# Reshaping a nanobody against a GIY-YIG domain protein

The target is a GIY-YIG domain-containing protein from Bacteroidota: MAFCIYIILSLKDNSFYKGFTENPNSRIIAHNNGESKFTSSKTPWYFVYLEEMPSKREALIRERGLKKYSHLQINQLINSPKNELLKIDSRKGSEKI

The starting nanobody, numbered sequentially rather than by an antibody scheme, is: EVQLVESGGGLVQPGGSLTLSCAASGFTVSINVMAWYRQAPGKKRELVAGIGFLLNKTYMDSVKGRFTISRDNAKNSVYLQMNSLRAEDTAVYYCARFSFNPEEPDSSRHWGQGTLVTVSS

Here is the predicted structure of the unmutated complex.
Amino acid sequence: MAFCIYIILSLKDNSFYKGFTENPNSRIIAHNNGESKFTSSKTPWYFVYLEEMPSKREALIRERGLKKYSHLQINQLINSPKNELLKIDSRKGSEKI
Amino acid sequence: EVQLVESGGGLVQPGGSLTLSCAASGFTVSINVMAWYRQAPGKKRELVAGIGFLLNKTYMDSVKGRFTISRDNAKNSVYLQMNSLRAEDTAVYYCARFSFNPEEPDSSRHWGQGTLVTVSS
Repeated sequence: MAFCIYIILSLKDNSFYKGFTENPNSRIIAHNNGESKFTSSKTPWYFVYLEEMPSKREALIRERGLKKYSHLQINQLINSPKNELLKIDSRKGSEKI
Repeated sequence: EVQLVESGGGLVQPGGSLTLSCAASGFTVSINVMAWYRQAPGKKRELVAGIGFLLNKTYMDSVKGRFTISRDNAKNSVYLQMNSLRAEDTAVYYCARFSFNPEEPDSSRHWGQGTLVTVSS
């Protein structure tokens, strides 16, 4: 079981939220259902960054560091090879119409 | 250059179906958050559906169960399947792109030209 650090984007006000989770699929659903006080007023949210961490301790350290990033630094990170969403999403392929 | 071209709008009877298409160029849809918005005459543009990484999808409450957003990575396109259409779904529908490219320092939202959907008996 792996800990993931993530960044999500609000389509309501273009803000970012940083967190970590063992289950990204259930975490985004919880955010969009209003189950977190810091994110409930800004739904809907979408993942823009995902990075697997070797431990909870390293995920917490990474999360604290990411909270200090500027919007420019976050944009650079989202487009970087560290963003594991680019690897995961490319494997899902297309949906039938 | 970024372009979004919507198509598939038209006149349809209540209860009918339409499929909207959004063909994108100048960027890759699968690494962007994409959305459909709509604007009826005299009303604000409103978010209808969105699709992001991991095929994360959201819908406004009034369209849940009737509309389905989807993505075709090979065609670099996003779709909105609209079923059980109602008169209140009448609007110009817009495809929108969110991208966080370092060469675009503000989060610019790109819009297509829109496609008109009219639901009338």

Every structure and binding outcome here comes from computation, not experiment.

## 1. Val33Trp, Gly50Leu and Asn56Thr

The binder's Val33, in CDR1, rests against target Leu11 and Tyr46. In CDR2, the Gly50 backbone hydrogen-bonds to that tyrosine, while Asn56 touches target Ile28 and Tyr46 and bonds to the Trp45 backbone. Predicted binding by this mutant falls far behind that of the starting design, which remains the current lead.

No reliable bound arrangement emerges. Two larger side chains may crowd target Tyr46, though the loss of Asn56 could also matter.

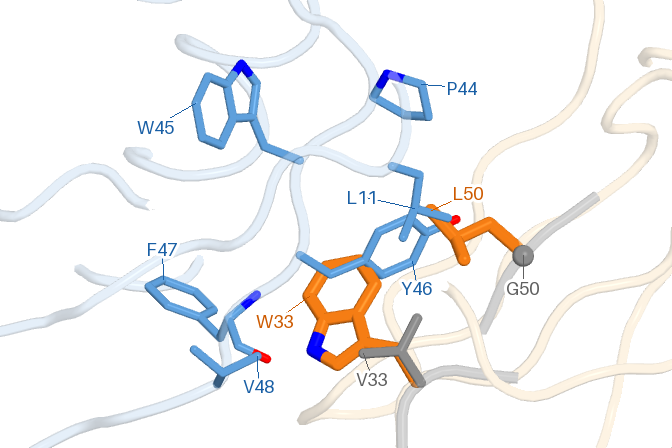
Val33Trp and Gly50Leu are overlaid on the earlier pose near target Leu11 and Tyr46, with old side chains gray, new ones orange and target residues blue. In every panel, a dashed line is a polar contact in that particular model; the text follows the consensus of the predictions, so the two can differ.

## 2. Val33Trp, Phe53Met and Phe100His

Val33 again changes beside target Leu11 and Tyr46. The binder's Phe53, in CDR2, covers target Phe47, Val48, Leu85, Leu86 and Asp89, while Phe100, in CDR3, meets target Leu9, Val48 and Ile78. Judged against the current lead, this mutant's predicted hold is far looser.

Its placement is uncertain. Three largely hydrophobic patches change together, so no single mutation can be blamed.

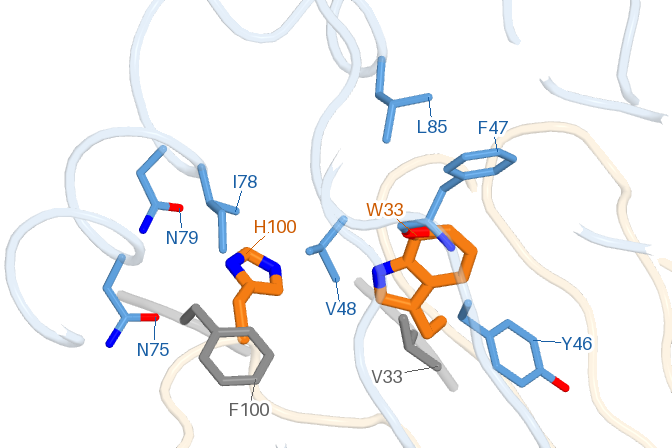
Phe100His and Val33Trp appear with target Tyr46, Val48, Ile78 and Asn79.

## 3. Asn101Asp and Arg109Asn

In CDR3, Asn101 only grazes target Asn79, and Arg109 brushes target Leu11 and Asn14. For this binder, the pair is predicted to be binding-neutral, and it is not kept.

Asp101 skims target Asn75, Asn109 finds no lasting partner, and binder Ser70 leaves target Glu95. Both mutated positions probably contribute little in this design.

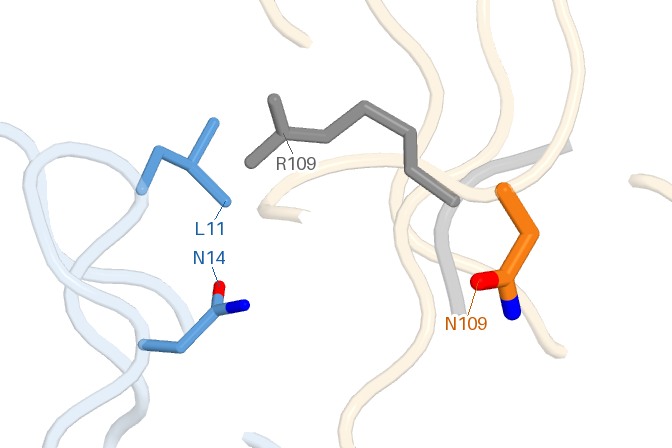
Arg109Asn is shown with target Leu11 and Asn14.

## 4. Leu54Asn and Thr58Asp

In CDR2, Leu54 nestles among target Phe47, Leu85, Ile88 and Lys92. Thr58 lies against target Pro44 and Tyr46, hydrogen-bonding to the tyrosine through both side chain and backbone. The mutant's computed binding trails that of the current lead by a wide margin.

The complex cannot be modelled with confidence. Burying an amide and a charge against these mostly nonpolar surfaces is plausibly costly, because both must shed water.

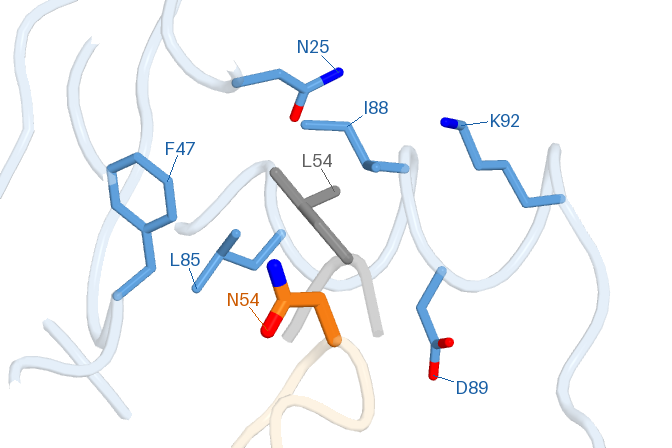
Leu54Asn appears among target Phe47, Leu85, Ile88 and Lys92.

## 5. Gly50Leu and Asn101Thr

The binder's Gly50 bonds through its backbone to target Tyr46, while Asn101 hardly reaches target Asn79. Compared with the current lead, this mutant has a much looser predicted grip.

No dependable pose results. Both mutants carrying Gly50Leu fare badly, suggesting that there is little room for a side chain here, although neither isolates it.

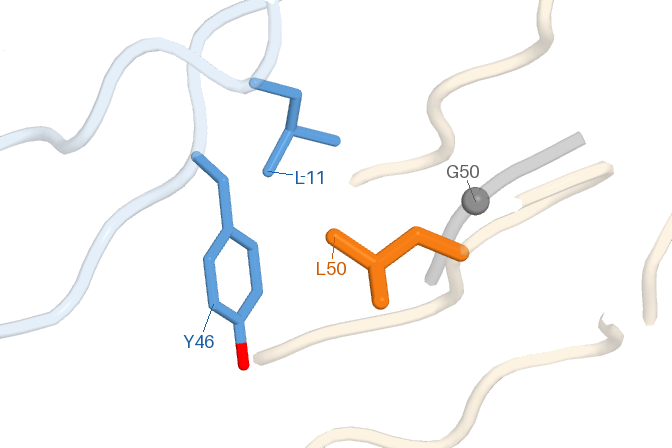
Gly50Leu is drawn beside target Leu11 and Tyr46.

## 6. Thr58Asn and Pro102Asp

The binder's Thr58 sits on target Pro44 and Tyr46, and Pro102, in CDR3, lightly touches target Asn75, Gln76 and Asn79. Together the mutations are predicted neither to help nor to hinder binding, so the current lead stays.

Asn58 retains the packing and the side-chain bond to target Tyr46, though not the backbone bond, and Asp102 makes no stable contact. A small, neutral polar residue apparently does much of threonine's job.

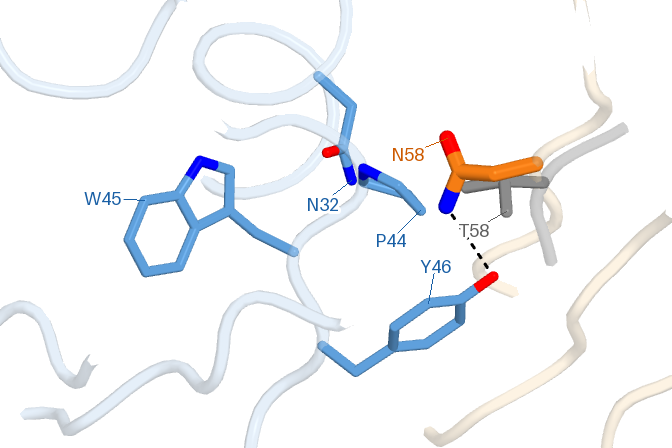
Thr58Asn is shown against target Pro44, Trp45 and Tyr46.

## 7. Val33Phe

The binder's Val33, which contacts target Leu11 and Tyr46, now changes alone. Modelled binding by the Val33Phe mutant trails that of the current lead.

The pose is too uncertain to read contacts from. Since phenylalanine is also hydrophobic, size or shape is the likely problem, consistent with both mutants containing Val33Trp.

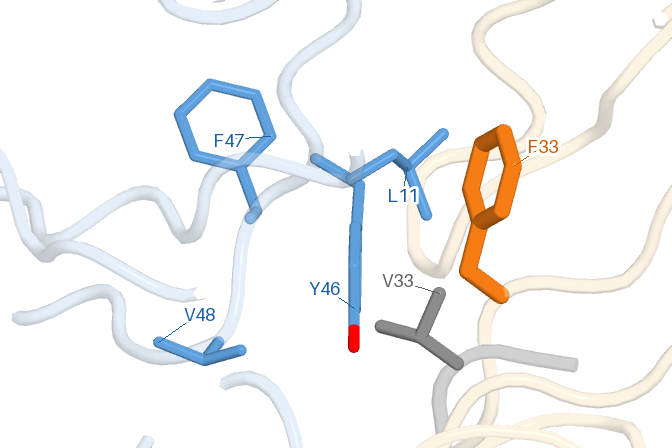
Val33Phe appears with target Leu11, Tyr46, Phe47 and Val48.

## 8. Leu54Val and Phe100Asn

The binder's Leu54 reaches target Phe47, Leu85 and Ile88, while Phe100 covers target Leu9, Val48 and Ile78. This mutant's expected hold is looser than the current lead's.

Val54 merely brushes target Ile88, and Asn100 keeps only target Ile78. Binder Phe53 also loses some packing, and Thr58 its backbone bond. The shorter side chains probably leave both hydrophobic patches poorly covered.

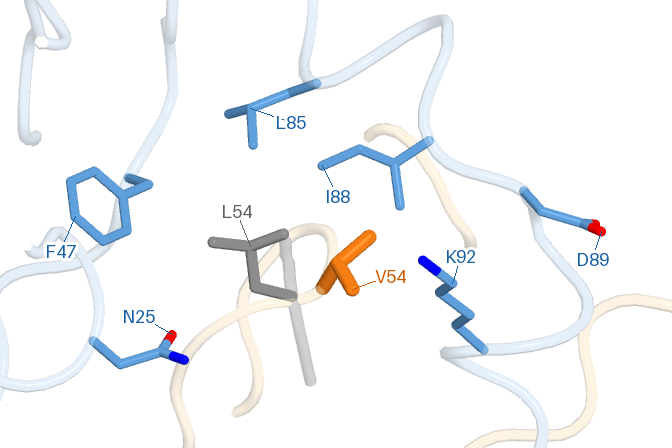
Leu54Val is drawn with target Phe47, Leu85 and Ile88.

## 9. Phe98Ile

Phe98, in CDR3, leans on target Leu11. For this binder, Phe98Ile is predicted to help binding, and the mutant becomes the current lead.

Ile98 meets the same leucine, and binder Arg109 gains a hydrogen bond to target Asn14. The smaller side chain may preserve the hydrophobic contact while letting the loop settle closer.

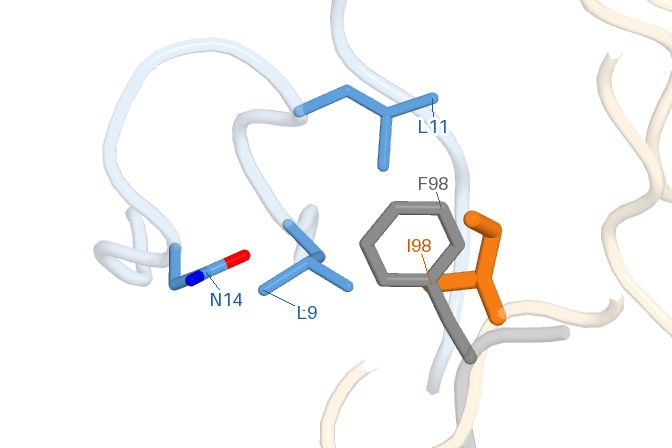
Phe98Ile is shown near target Leu9, Leu11 and Asn14.

## 10. Arg109Val

The binder's Arg109 now hydrogen-bonds to target Asn14 and the Leu11 backbone. Predicted binding by the Arg109Val mutant resembles that of the current lead, so arginine stays.

Val109 has no persistent contact, while binder Leu54 picks up target Lys92. The arginine's bonds seem dispensable, perhaps because water competes for them, so they are unlikely to explain the benefit of Phe98Ile alone.

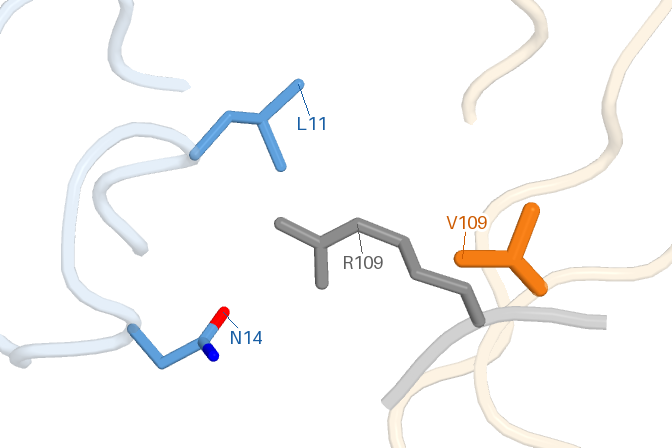
Arg109Val appears with target Leu11 and Asn14.

## 11. Phe53Arg and Ile98Gln

The binder's Phe53 lies over target Leu85, Leu86 and Asp89, and Ile98 touches target Leu11. Judged against the current lead, the mutant's modelled hold is looser.

Arg53 contacts target Leu85 and bonds to the backbones of Leu85 and Ile88. Gln98 meets target Leu9 and Leu11 and bonds to Asn14, which loses its bond to binder Arg109. The new bonds may not repay the cost of placing polar groups against leucines.

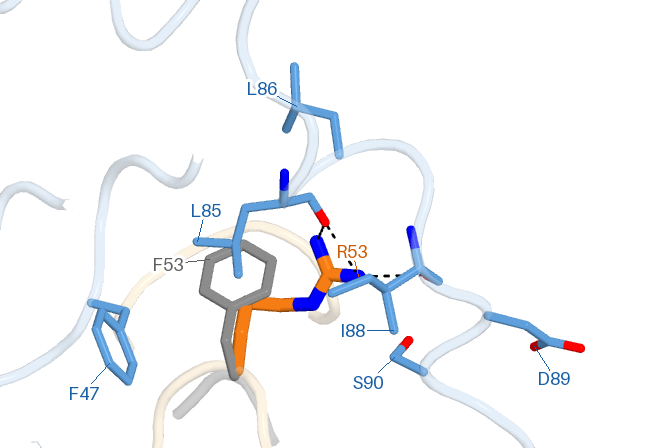
Phe53Arg is drawn with target Leu85, Leu86, Ile88 and Asp89.

## 12. Phe53Pro and Pro102Lys

The binder's Phe53 still covers target Leu85, Leu86 and Asp89, while Pro102 rests on target Asn75. This pair helps predicted binding, and both mutations join Phe98Ile in the current lead.

Pro53 touches only target Leu85, and the Lys102 backbone bonds to target Asn14. Proline may steady the CDR2 turn, or the change at 102 may let CDR3 shift favorably; the effects cannot be separated.

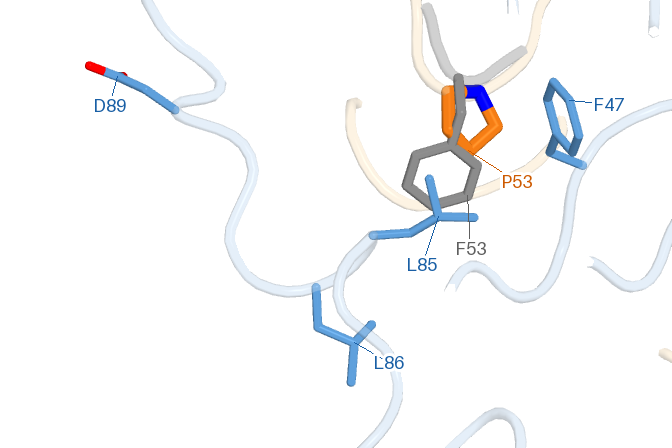
Phe53Pro appears beside target Phe47, Leu85, Leu86 and Asp89.

## 13. Thr58Asn and Glu103Asp

The binder's Thr58 engages target Pro44 and Tyr46, and Glu103, in CDR3, lies against target His71. Computed binding by this mutant falls short of the current lead's.

Asn58 again keeps everything but the backbone bond, while the shorter Asp103 loses target His71. Because Thr58Asn was tolerated in mutant 6, suspicion falls on Glu103Asp, though asparagine may cost more in this background.

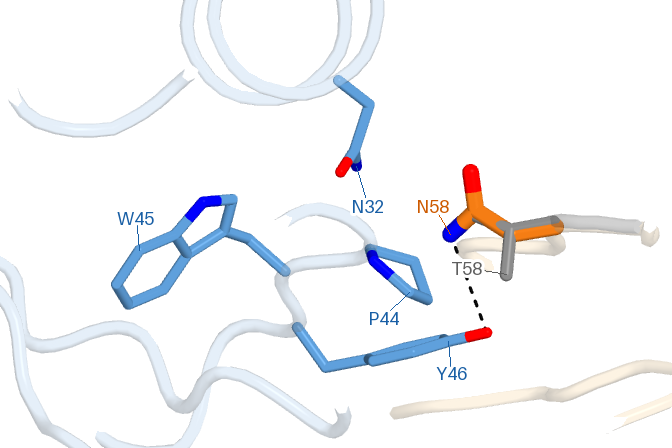
Thr58Asn is shown with target Asn32, Pro44 and Tyr46.

## 14. Thr58Met

The binder's Thr58, packed against target Pro44 and hydrogen-bonded to Tyr46, changes on its own. Relative to the current lead, the predicted hold is far looser.

No trustworthy complex is obtained. Methionine is longer and lacks the hydroxyl. Alongside the asparagine and aspartate mutants, this suggests a need for a compact, uncharged hydrogen-bonding residue.

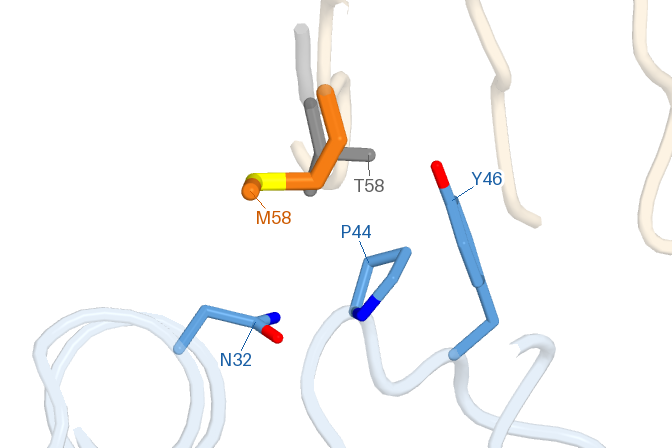
Thr58Met appears near target Asn32, Pro44 and Tyr46.

## 15. Ile51Phe

Ile51, in CDR2, makes only glancing contact with target Tyr46 and Glu95. Ile51Phe is computed to be binding-neutral and is not carried forward.

Phe51 still just skims the tyrosine. Binder Leu54 gains target Asp89, while the framework loses some contacts with target Ser94 and Glu95. These shifts may be minor, or may cancel.

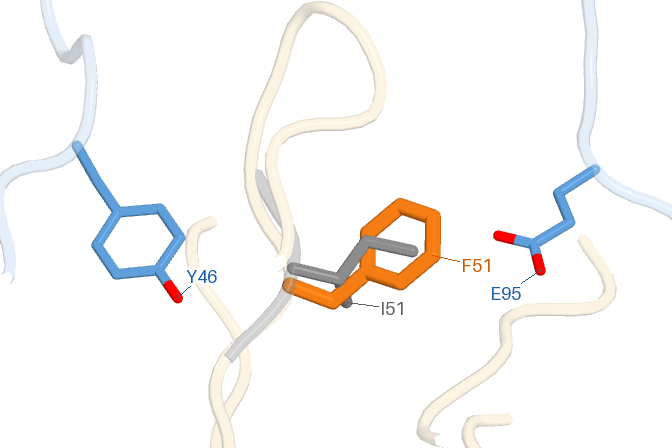
Ile51Phe is drawn with target Tyr46 and Glu95.

## 16. Gly52Asp and Phe100Ser

Gly52, in CDR2, scarcely meets target Tyr46. The binder's Phe100 sits among target Leu9, Phe16, Val48, Asn75 and Ile78. Predicted binding by this mutant surpasses that of the current lead, which it replaces.

Asp52 packs against target Tyr46 and Phe47 and hydrogen-bonds to the Phe47 backbone. Ser100 gives up target Val48 and Ile78 but adds a side-chain bond to Asn75, and binder Val33, Asn56 and Thr58 shed some contacts. Aspartate's purchase on the target strand may outweigh these losses, but serine could contribute too.

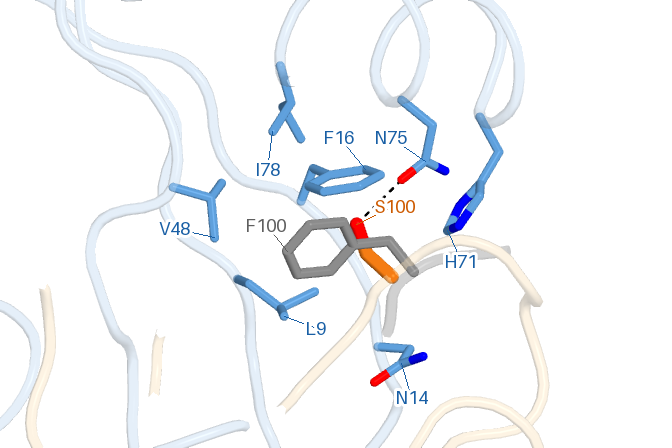
Phe100Ser is shown among target Leu9, Phe16, Val48, Asn75 and Ile78.

## 17. Leu54Phe and Glu103Lys

The binder's Leu54 contacts target Phe47 and Leu85, while Glu103 now grazes target Asp13 and Asn14. Judged against the current lead, this mutant's expected grip is far looser.

Phe54 adds target Pro24, Leu50 and Ile88, and Lys103 reaches target His71. Framework Thr19 and Ser70 lose target Ile97 and Glu95, respectively. The contacts do not readily explain so large a drop; strain from the ring and the charge reversal are both candidates.

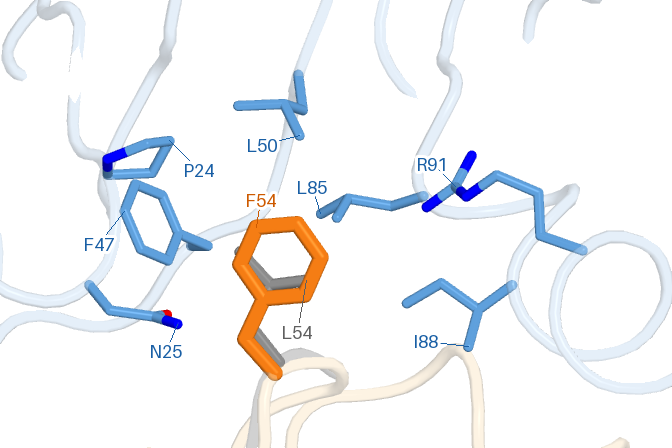
Leu54Phe appears with target Pro24, Phe47, Leu50, Leu85 and Ile88.

## 18. Ser100Phe, Lys102Pro and Asp106Gly

In CDR3, Ser100 touches target Leu9 and Phe16 and bonds to His71 and Asn75. The binder's Lys102 backbone bonds to target Asn14, and its Asp106 has no steady partner. These mutations are predicted to help binding, and all three enter the current lead.

Phe100 regains target Val48 and Ile78, and Pro102 packs against and bonds to target Gln76. The backbones of binder Asn101, Glu104 and Gly106 bond to target Asn75, while binder Pro105 moves from target Asp13 and Asn14 to His71. Glycine may permit a turn that lays CDR3 along this helix, although it is not tested apart from the two restored residues.

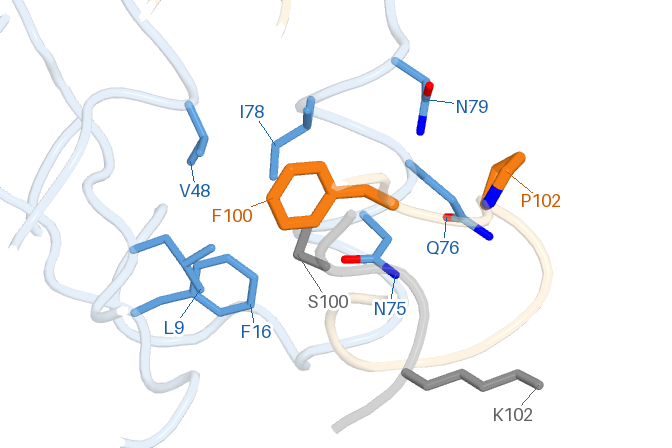
Ser100Phe and Lys102Pro are shown near target Leu9, Phe16, Asn75, Gln76 and Ile78, with the old binder overlaid on the new pose.

## The best design and what the target favors

Mutant 18 ranks highest, with far better predicted binding than the start. It differs from the start by Gly52Asp, Phe53Pro, Phe98Ile and Asp106Gly, and its interface is modelled with confidence.

Its sequence is: EVQLVESGGGLVQPGGSLTLSCAASGFTVSINVMAWYRQAPGKKRELVAGIDPLLNKTYMDSVKGRFTISRDNAKNSVYLQMNSLRAEDTAVYYCARISFNPEEPGSSRHWGQGTLVTVSS

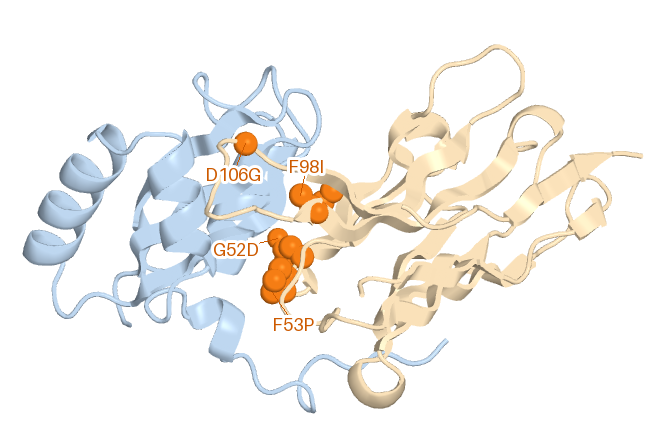
The whole complex shows the target in pale blue and the binder in pale orange, with side chains that differ from the start as orange spheres.

Around target Pro44, Tyr46 and Phe47, the predictions favor compact binder residues: valine at 33, glycine at 50, an aspartate at 52 that reaches the target backbone, and a small, neutral hydrogen-bonding residue at 58, preferably threonine. Near target Leu85, they favor proline at 53 and a medium-sized hydrophobic leucine at 54. Binder Lys57 forms a salt bridge with target Glu95, and the framework lies along the same target tail, but no mutation tests these contacts directly.

In CDR3, the predictions favor isoleucine at 98 against target Leu11, and a loop with Pro102 and Gly106 whose backbone bonds to target Asn75 and Gln76. Position 100 carries phenylalanine against target Leu9, Phe16, Val48 and Ile78 in the best design, though serine also appears in an improved mutant. Positions 51 and 109 look tolerant.

The predictions argue against bulk at 33 and methionine at 58. Less directly, since the evidence comes from combined mutations, they disfavor leucine at 50, arginine at 53, replacing Leu54, aspartate at 58, glutamine at 98, and histidine or asparagine at 100. Overall, they favor side chains that match the size and polarity of each patch over those that simply add contacts.